# Editing a nanobody against a Bacillales ATP-binding domain-containing protein

The target, an ATP-binding domain-containing protein from Bacillales (possibly a single domain of it): MRYEFEEIKKMIYGFLKSEFHSLGIICKTQVQAREVNQTIKNLSKDVYLLSFDSEEYHEGIIITSTHMAKGLEFDQVIVPFVDEPTYHTELDKSLLYIACTRAMHKFDLLYSGDRTLLLRSE

The starting nanobody (VHH): EVQLQASGGGLVQPGGSLRLSCAASGITRIIDLMSWYRQAPGKQREVVATINKYLMSLYQDSVEGRFTISRDMAKNTVYLQMNSLKPEDTAVYFCNAEVVKGDYQEYWGQGTQVTVSS

Folding the sequences together gives this model.
Amino acid sequence: MRYEFEEIKKMIYGFLKSEFHSLGIICKTQVQAREVNQTIKNLSKDVYLLSFDSEEYHEGIIITSTHMAKGLEFDQVIVPFVDEPTYHTELDKSLLYIACTRAMHKFDLLYSGDRTLLLRSE
Amino acid sequence: EVQLQASGGGLVQPGGSLRLSCAASGITRIIDLMSWYRQAPGKQREVVATINKYLMSLYQDSVEGRFTISRDMAKNTVYLQMNSLKPEDTAVYFCNAEVVKGDYQEYWGQGTQVTVSS
């Protein structure tokens, strides 16, 4: 958990250096998305949690879940918690695919501990 | 000739405020990223806050909620509003500008001393 947050900070810095306008941090669940938001929301005023209860669309750094991210597009996507406890079923493989396809230009998969076996065919 | 001119440092009591500014001249390309760094005696230089050309920002954990970085694109100037200053904020503060698109270029200003002491 803590190592992924340090990697997320590094990737936000890289995003800020790029030509990109939108970054999506797409978690498997809204619970995980809220946890990421609580950890990083104070690092930047441009971080927004997108949930079912959100009033407005915001540009910048959007934290959300795969369900909420369907139909959205981002210049860059980060998928955290790509580990065996989180992603291990065939349904989870589909969720990873959906999350990654939200990226127009760049995506990154982050994990700590045991990487998901769903990525073994690399 | 490229110059980054930092100003606004000084001596202030704990709990006080200072506003740093850094104007960049001689850079004709769009500056992608402007940052404030600081270096305390005997310590390595560290990034404090960063702001890009779209005015999105990122802060070091120890200053979040107390410092605000902002940027005037027309003047090529970056500011650091420092509130609720602590003795631990005592350092020489340096501004930095990065031009990333095309050939990478990085520019540093001369430092400005910030001293927080009773």

The site includes a target helix bearing Ile12, Tyr13, Leu16 and Lys17, the following Ser18–His21 loop, and a neighbouring stretch from Asn42 to Asp46. The binder meets it mostly through CDR2. Numbering is sequential along each chain, with no antibody scheme. Every structure and every effect on binding described here is computed, not measured.

Each step edits the reference, meaning the best design so far, and is compared with it. Edits carry forward only when the variant becomes the new reference.

## CDR2 and its neighbours in CDR1

Step 1 combines p.Asn52Phe and p.Ser57Glu in CDR2, and the modelled interaction gets much weaker. In the reference, binder Asn52 rests against target Leu16 and hydrogen-bonds to its backbone, while the backbone of binder Ser57 bonds to target Ser44 and Asp46. The variant cannot be placed reliably. Phenylalanine cannot make asparagine's bond, and glutamate may repel Asp46, so either could be responsible.

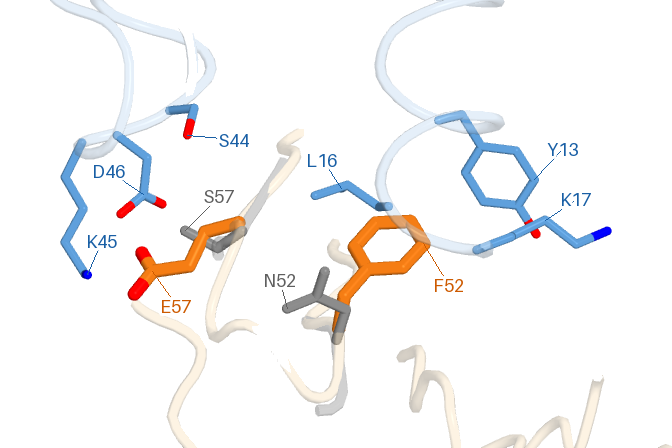
Edits p.Asn52Phe and p.Ser57Glu are overlaid on the earlier pose near target Leu16, Ser44 and Asp46, with old side chains gray, new ones orange and target residues blue. These views use one predicted model apiece and draw its polar contacts as dashes; the text goes by what most predictions agree on, which may be fewer bonds.

Step 2, p.Lys53Asn with p.Leu55Ile, is predicted to destabilize the complex greatly. No dependable binding mode emerges. Binder Lys53 normally forms a salt bridge with target Glu19, whereas binder Leu55 only grazes target Lys45 and Asp46. The lost charge is the likelier cause, though the pair doesn't isolate it.

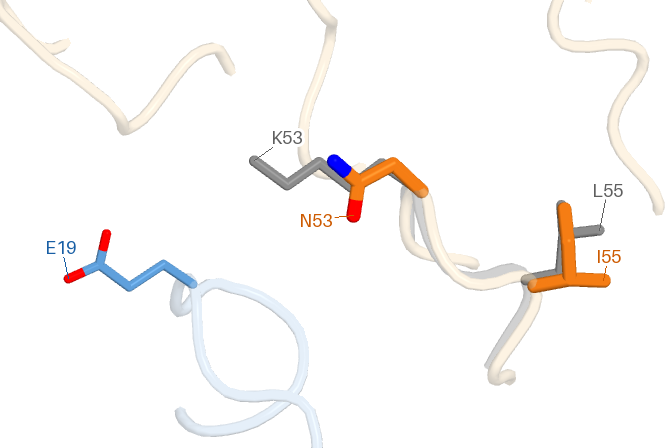
Edits p.Lys53Asn and p.Leu55Ile are shown with target Glu19.

Step 3 makes p.Thr50Tyr, leaving the modelled interaction about as strong as before. Both side chains lie against target Tyr13, while binder Met56 loses touch with target Leu16 in the variant. There seems to be room for a ring, but no net reward.

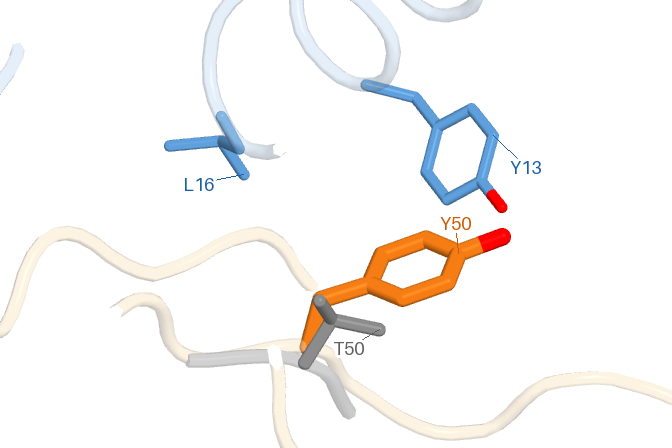
Edit p.Thr50Tyr is shown with target Tyr13 and Leu16.

Step 4 pairs p.Leu33Asp with p.Leu55Gln, and the design is far less likely to bind, by the model. Binder Leu33, in CDR1, ordinarily covers target Tyr13, Leu16 and Lys17, and the variant has no trustworthy placement. Putting a carboxylate on that largely nonpolar surface probably costs more than changing the peripheral binder Leu55.

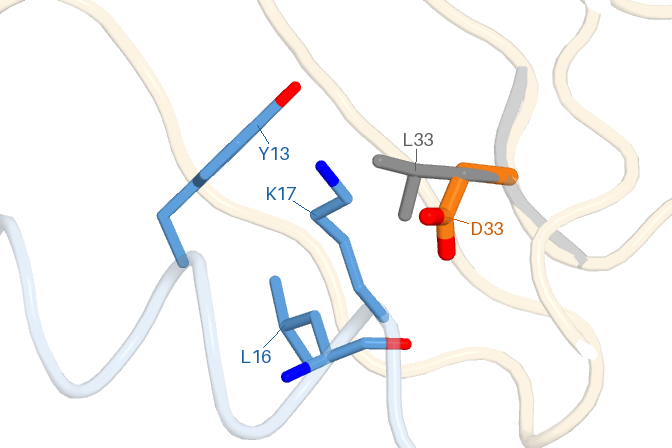
Edit p.Leu33Asp is overlaid on the earlier pose beside target Tyr13, Leu16 and Lys17.

Step 5, p.Tyr59Gln at the end of CDR2, is predicted to stabilize the complex. Binder Gln59 keeps tyrosine's main-chain hydrogen bond with target Leu43, adds packing against that residue, and bonds to the backbone of target Asn42. The flexible amide plausibly reaches a partner that the rigid ring cannot. Elsewhere, binder Met56 trades target Leu16 for His21, and binder Glu64 leaves target Asn42. This variant becomes the reference.

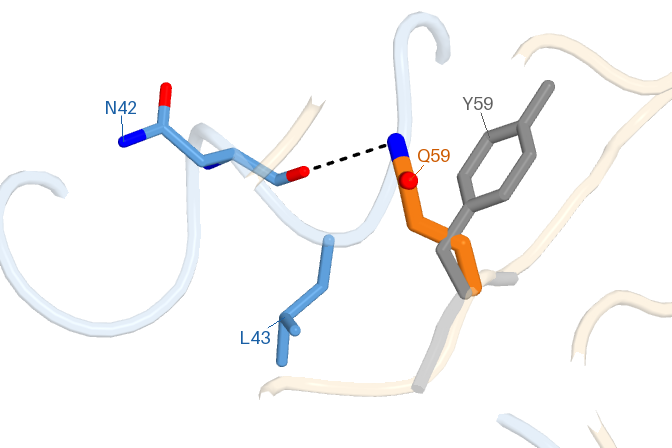
Edit p.Tyr59Gln is shown with target Asn42 and Leu43.

## The helix face and its flanking loops

Step 6 brings p.Asp32Gly and p.Leu33Ile, and the modelled interaction weakens sharply. Glycine removes a negative charge near target Glu19 but makes no lasting contact. Isoleucine keeps only target Lys17, giving up Tyr13 and Leu16. Hydrogen bonds from binder Tyr54 to target Glu19 and from binder Glu98 to target Tyr13 also disappear. Poorer packing or a looser CDR1 may outweigh any relief from repulsion.

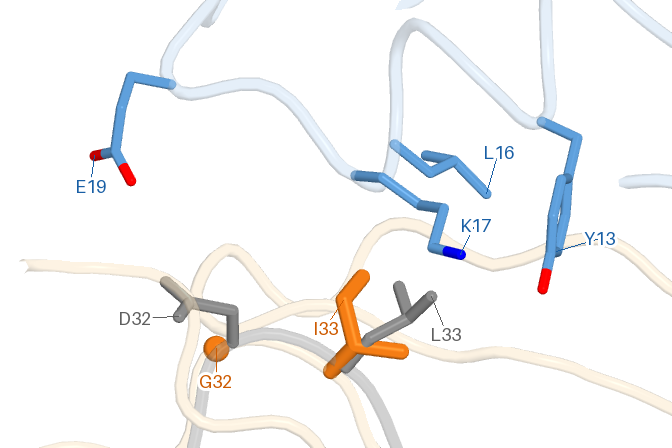
Edits p.Asp32Gly and p.Leu33Ile are shown with target Tyr13, Leu16, Lys17 and Glu19.

Step 7, p.Met56Arg, makes the design less likely to bind, by the model. Methionine touches target Phe15, His21 and Asp46. Arginine retains the Asp46 packing and forms salt bridges with target Asp46 and Glu59, but abandons the rings. Charges are costly to strip of water, so the bridges may not repay the lost packing.

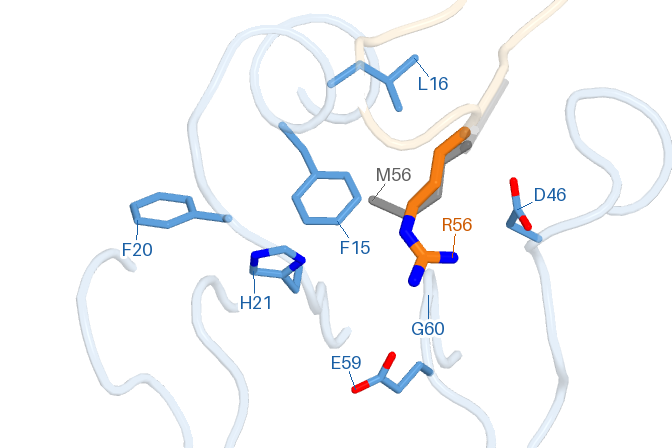
Edit p.Met56Arg is shown with target Phe15, His21, Asp46 and Glu59.

Step 8 applies p.Leu33Asp alone, and a large destabilization is predicted. Leucine's fit against target Tyr13, Leu16 and Lys17 gives way to an unresolved complex. Aspartate here is therefore enough to account for step 4, although p.Leu55Gln remains untested by itself.

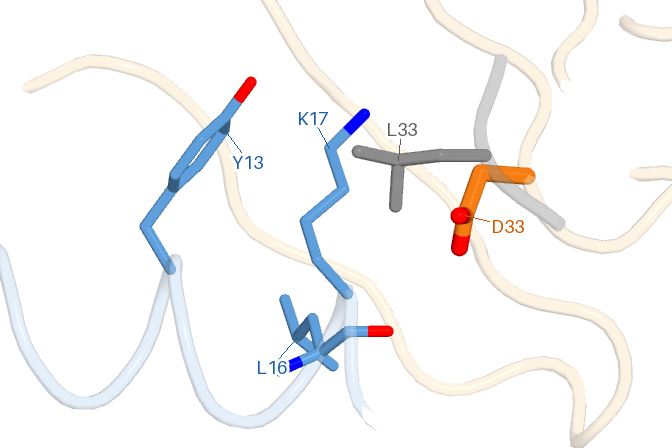
Edit p.Leu33Asp is shown with target Tyr13, Leu16 and Lys17.

With p.Leu58Gln in step 9, the modelled interaction becomes far weaker. Binder Leu58 nestles among target Ile12, Tyr13 and Leu43, and the glutamine variant finds no convincing orientation. A polar amide presumably suits this hydrophobic patch poorly.

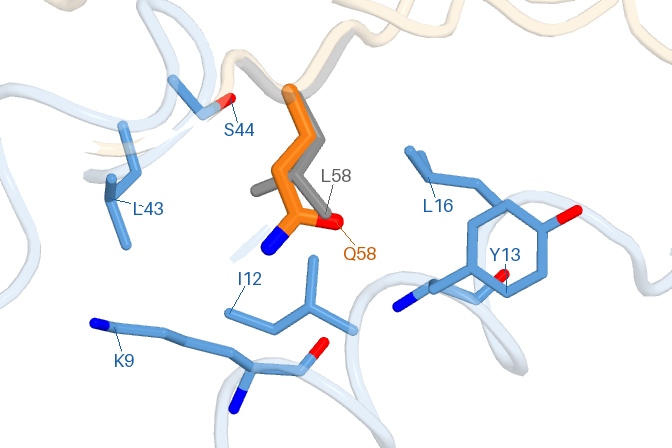
Edit p.Leu58Gln is overlaid on the earlier pose near target Ile12, Tyr13, Leu16 and Leu43.

Step 10 joins p.Tyr54Ser to p.Ser57Lys, and by the model binding is much less likely. In the reference, binder Tyr54 hydrogen-bonds to target Glu19 and leans on both Glu19 and His21. Serine may be too short to do this, or lysine may disturb the backbone bonds to target Ser44 and Asp46. The variant's geometry is too uncertain to tell.

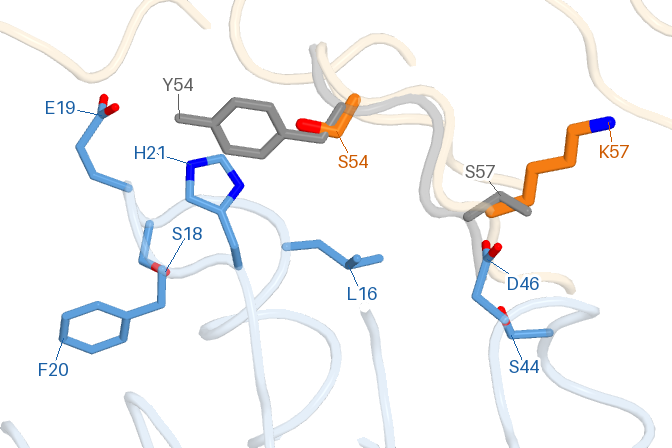
Edits p.Tyr54Ser and p.Ser57Lys are shown with target Glu19, His21, Ser44 and Asp46.

Step 11, p.Ser57Gly plus p.Glu98Gln in CDR3, leaves predicted stability essentially unchanged. Glycine preserves the bonds to target Ser44 and Asp46, which use the binder's main chain. Binder Gln98 still hydrogen-bonds to target Tyr13 but loses the salt bridge to target Lys17. That bridge looks dispensable, unless the edits offset each other.

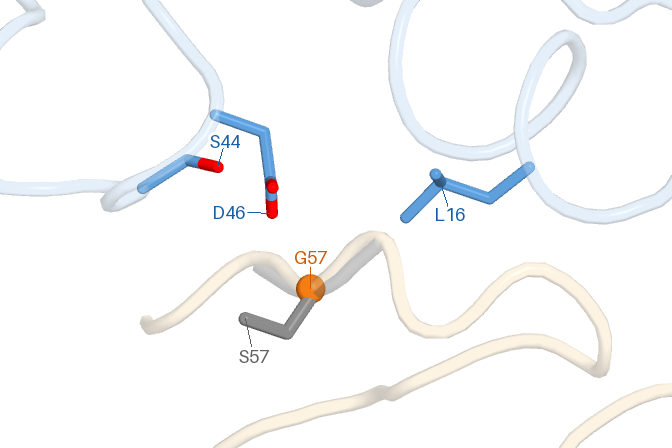
Edit p.Ser57Gly is shown with target Leu16, Ser44 and Asp46.

## Around target Tyr13 and Leu16

Step 12 introduces p.Leu33Trp, which is predicted to destabilize the complex severely. No credible arrangement replaces leucine's contacts with target Tyr13, Leu16 and Lys17. Hydrophobicity alone seems insufficient here, and the indole is probably too bulky.

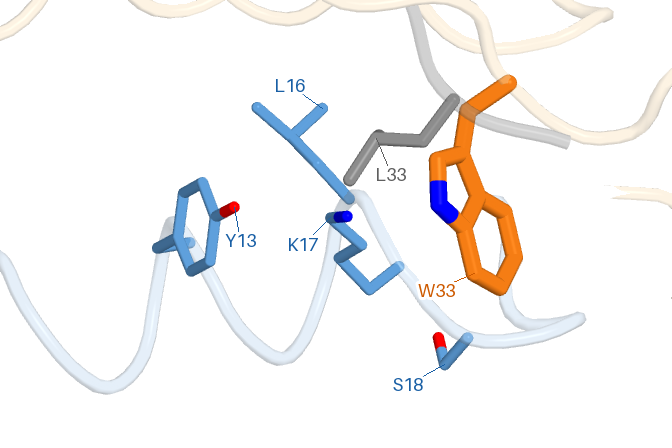
Edit p.Leu33Trp is shown with target Tyr13, Leu16, Lys17 and Ser18.

In step 13, p.Leu58Val weakens the modelled interaction. Valine still meets target Tyr13 and Leu43, but touches Leu16 instead of Ile12. Target Tyr13 also loses its packing with binder Leu33 and Thr50 and its hydrogen bond with binder Glu98. Shortening this one side chain appears to unsettle the surrounding cluster.

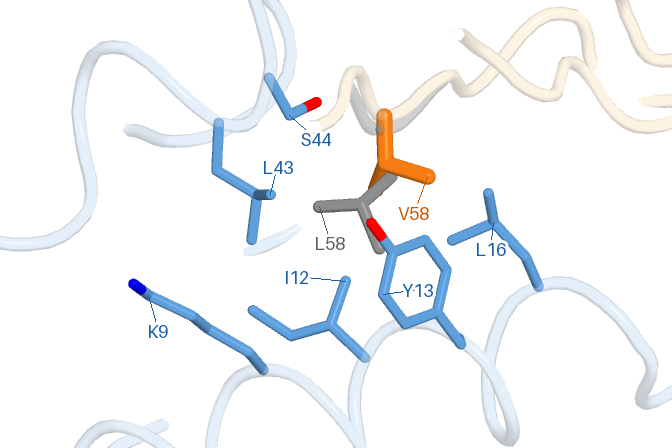
Edit p.Leu58Val is shown with target Ile12, Tyr13, Leu16 and Leu43.

Step 14 is p.Thr50Phe, and the model finds the design less likely to bind. Phenylalanine sits against target Tyr13 just as threonine does, so the contacts don't explain the drop. Since tyrosine is tolerated in step 3, a polar group may matter more than size.

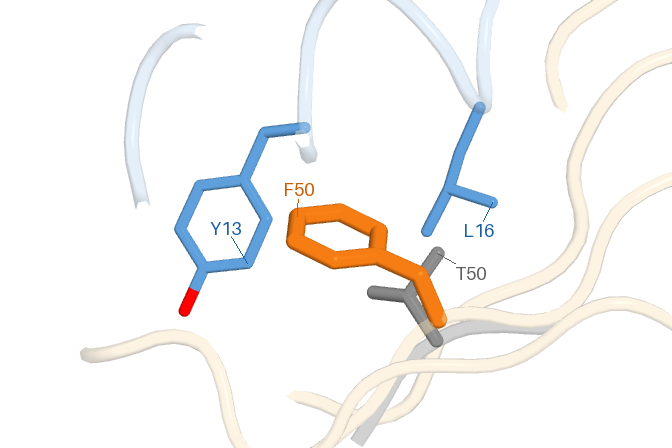
Edit p.Thr50Phe is shown with target Tyr13 and Leu16.

Step 15 combines p.Leu33Phe with p.Thr50Phe and is predicted to destabilize the complex. Both binder positions leave target Tyr13: Phe33 touches only target Lys17, and Phe50 shifts to target Leu16 and Lys17. Binder Met56 regains target Leu16, but binder Asn52 loses its packing there, binder Leu58 loses target Ile12, and binder Glu98 loses its bond to Tyr13. The rings seem to rearrange the patch, though p.Thr50Phe is already unfavorable alone.

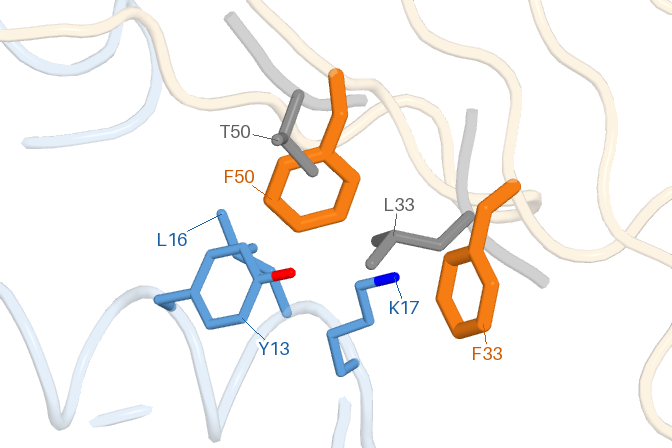
Edits p.Leu33Phe and p.Thr50Phe are shown with target Tyr13, Leu16 and Lys17.

After p.Asn52Trp in step 16, the modelled interaction is much weaker. Asparagine's close fit and hydrogen bond at target Leu16 give way to a binder with no settled position. Together with step 1, this suggests that a large aromatic cannot replace the small amide.

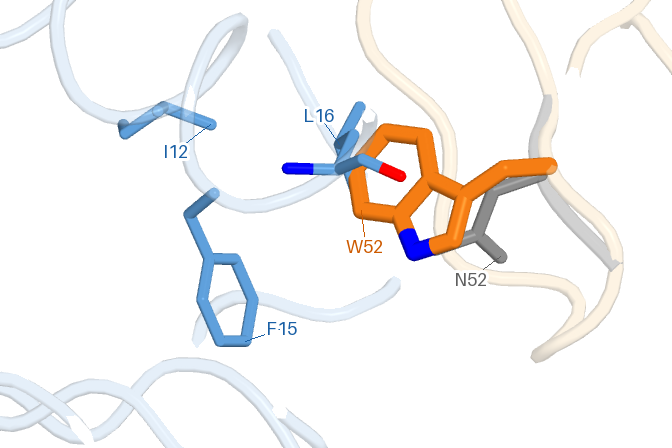
Edit p.Asn52Trp is overlaid on the earlier pose beside target Ile12, Phe15 and Leu16.

Step 17, p.Leu58Gly, leaves the design far less likely to bind, by the model. Glycine has no side chain to set against target Ile12, Tyr13 and Leu43, and the complex is poorly defined. Valine's milder penalty fits the idea that this position needs nonpolar bulk.

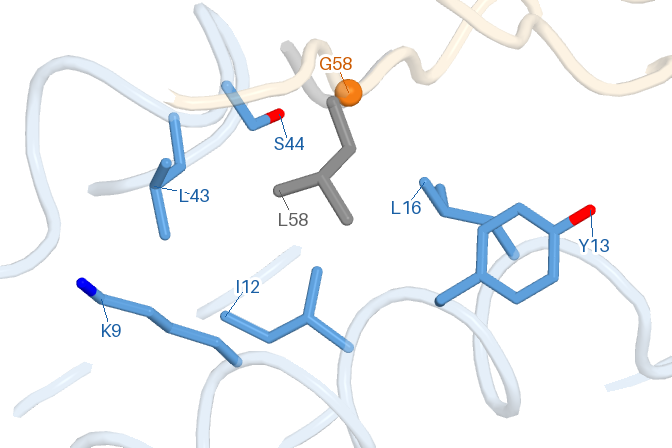
Edit p.Leu58Gly is shown with target Ile12, Tyr13, Leu16 and Leu43.

## CDR2 along the target loops

Step 18 pairs p.Thr50His with p.Tyr54Arg, and the modelled interaction gets stronger. Binder His50 keeps the contact with target Tyr13, consistent with polar rings being acceptable there. Binder Arg54 still lies along target Glu19 and His21, but exchanges tyrosine's hydrogen bond to Glu19 for bonds to the backbone of target Ser18 and Phe20. Meanwhile, binder Leu33 loses target Leu16 and binder Met56 loses target His21. Arginine's long reach and hydrogen-bond donors suit a loop's carbonyls, which may explain the gain, but neither edit is tested alone. Both enter the reference.

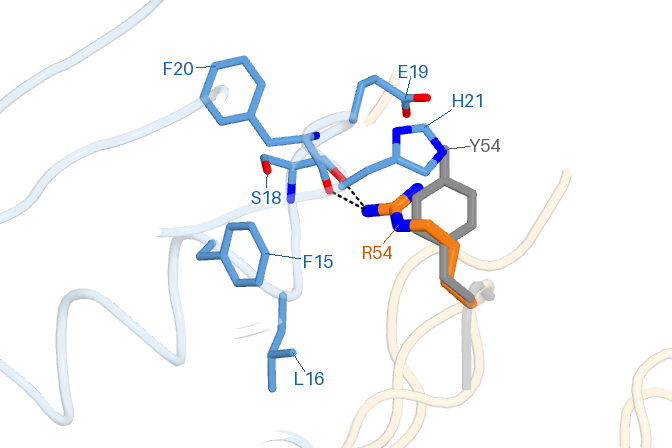
Edit p.Tyr54Arg is shown with target Ser18, Glu19, Phe20 and His21.

Step 19 makes p.Ser57Thr, and the design is more likely to bind, by the model. The backbone bonds to target Ser44 and Asp46 persist, and binder framework residue Asp61 gains contact with target Phe5. Threonine's branching may steady the extended backbone, but its own contacts reveal no cause. The edit is kept.

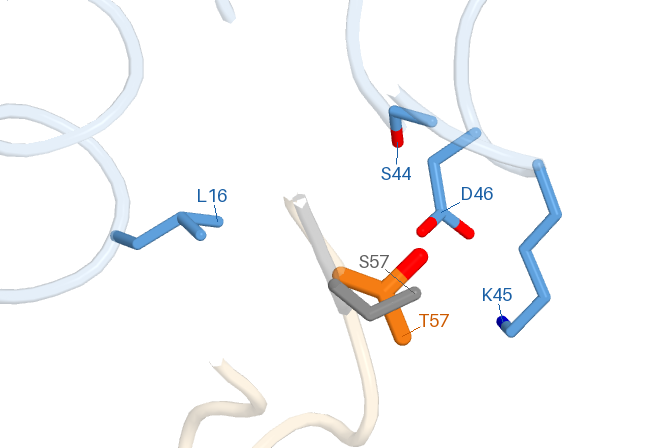
Edit p.Ser57Thr is shown with target Ser44, Lys45 and Asp46.

## The interface as a whole

The best design carries p.Thr50His, p.Tyr54Arg, p.Ser57Thr and p.Tyr59Gln, all in CDR2. By the model, it is far more likely to bind than the starting nanobody.

Its sequence: EVQLQASGGGLVQPGGSLRLSCAASGITRIIDLMSWYRQAPGKQREVVAHINKRLMTLQQDSVEGRFTISRDMAKNTVYLQMNSLKPEDTAVYFCNAEVVKGDYQEYWGQGTQVTVSS

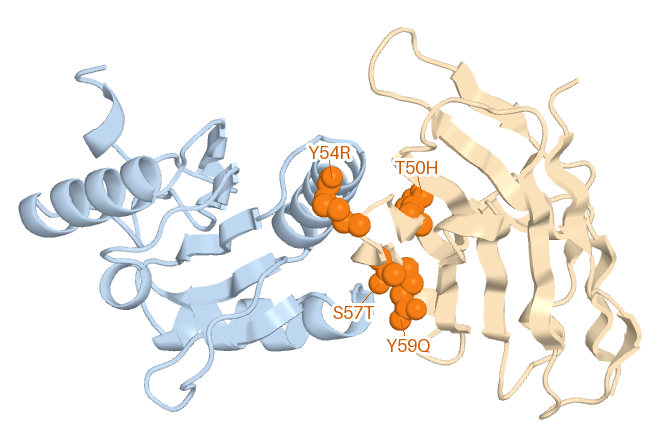
The whole final complex is shown with the target pale blue, the binder pale orange and the side chains that differ from the start as orange spheres.

Against this target, the predictions favor a closely fitted hydrophobic centre, with leucine at binder positions 33 and 58 around target Tyr13. They also favor keeping the binder's small Asn52 beside target Leu16 and its Met56 against target Phe15. Binder position 50 accepts threonine, tyrosine or histidine, each of which offers both packing and a polar group.

Around that centre, the predictions favor hydrogen bonds to the target's backbone, from binder Gln59 and probably Arg54, along with threonine at binder position 57. The salt bridge from binder Lys53 to target Glu19 is probably worth keeping, while the one from binder Glu98 appears less important. The changes to avoid in the binder are aspartate or tryptophan at 33, a shorter or polar side chain at 58, large aromatics at 52, phenylalanine at 50, and trading the packing at 56 for salt bridges.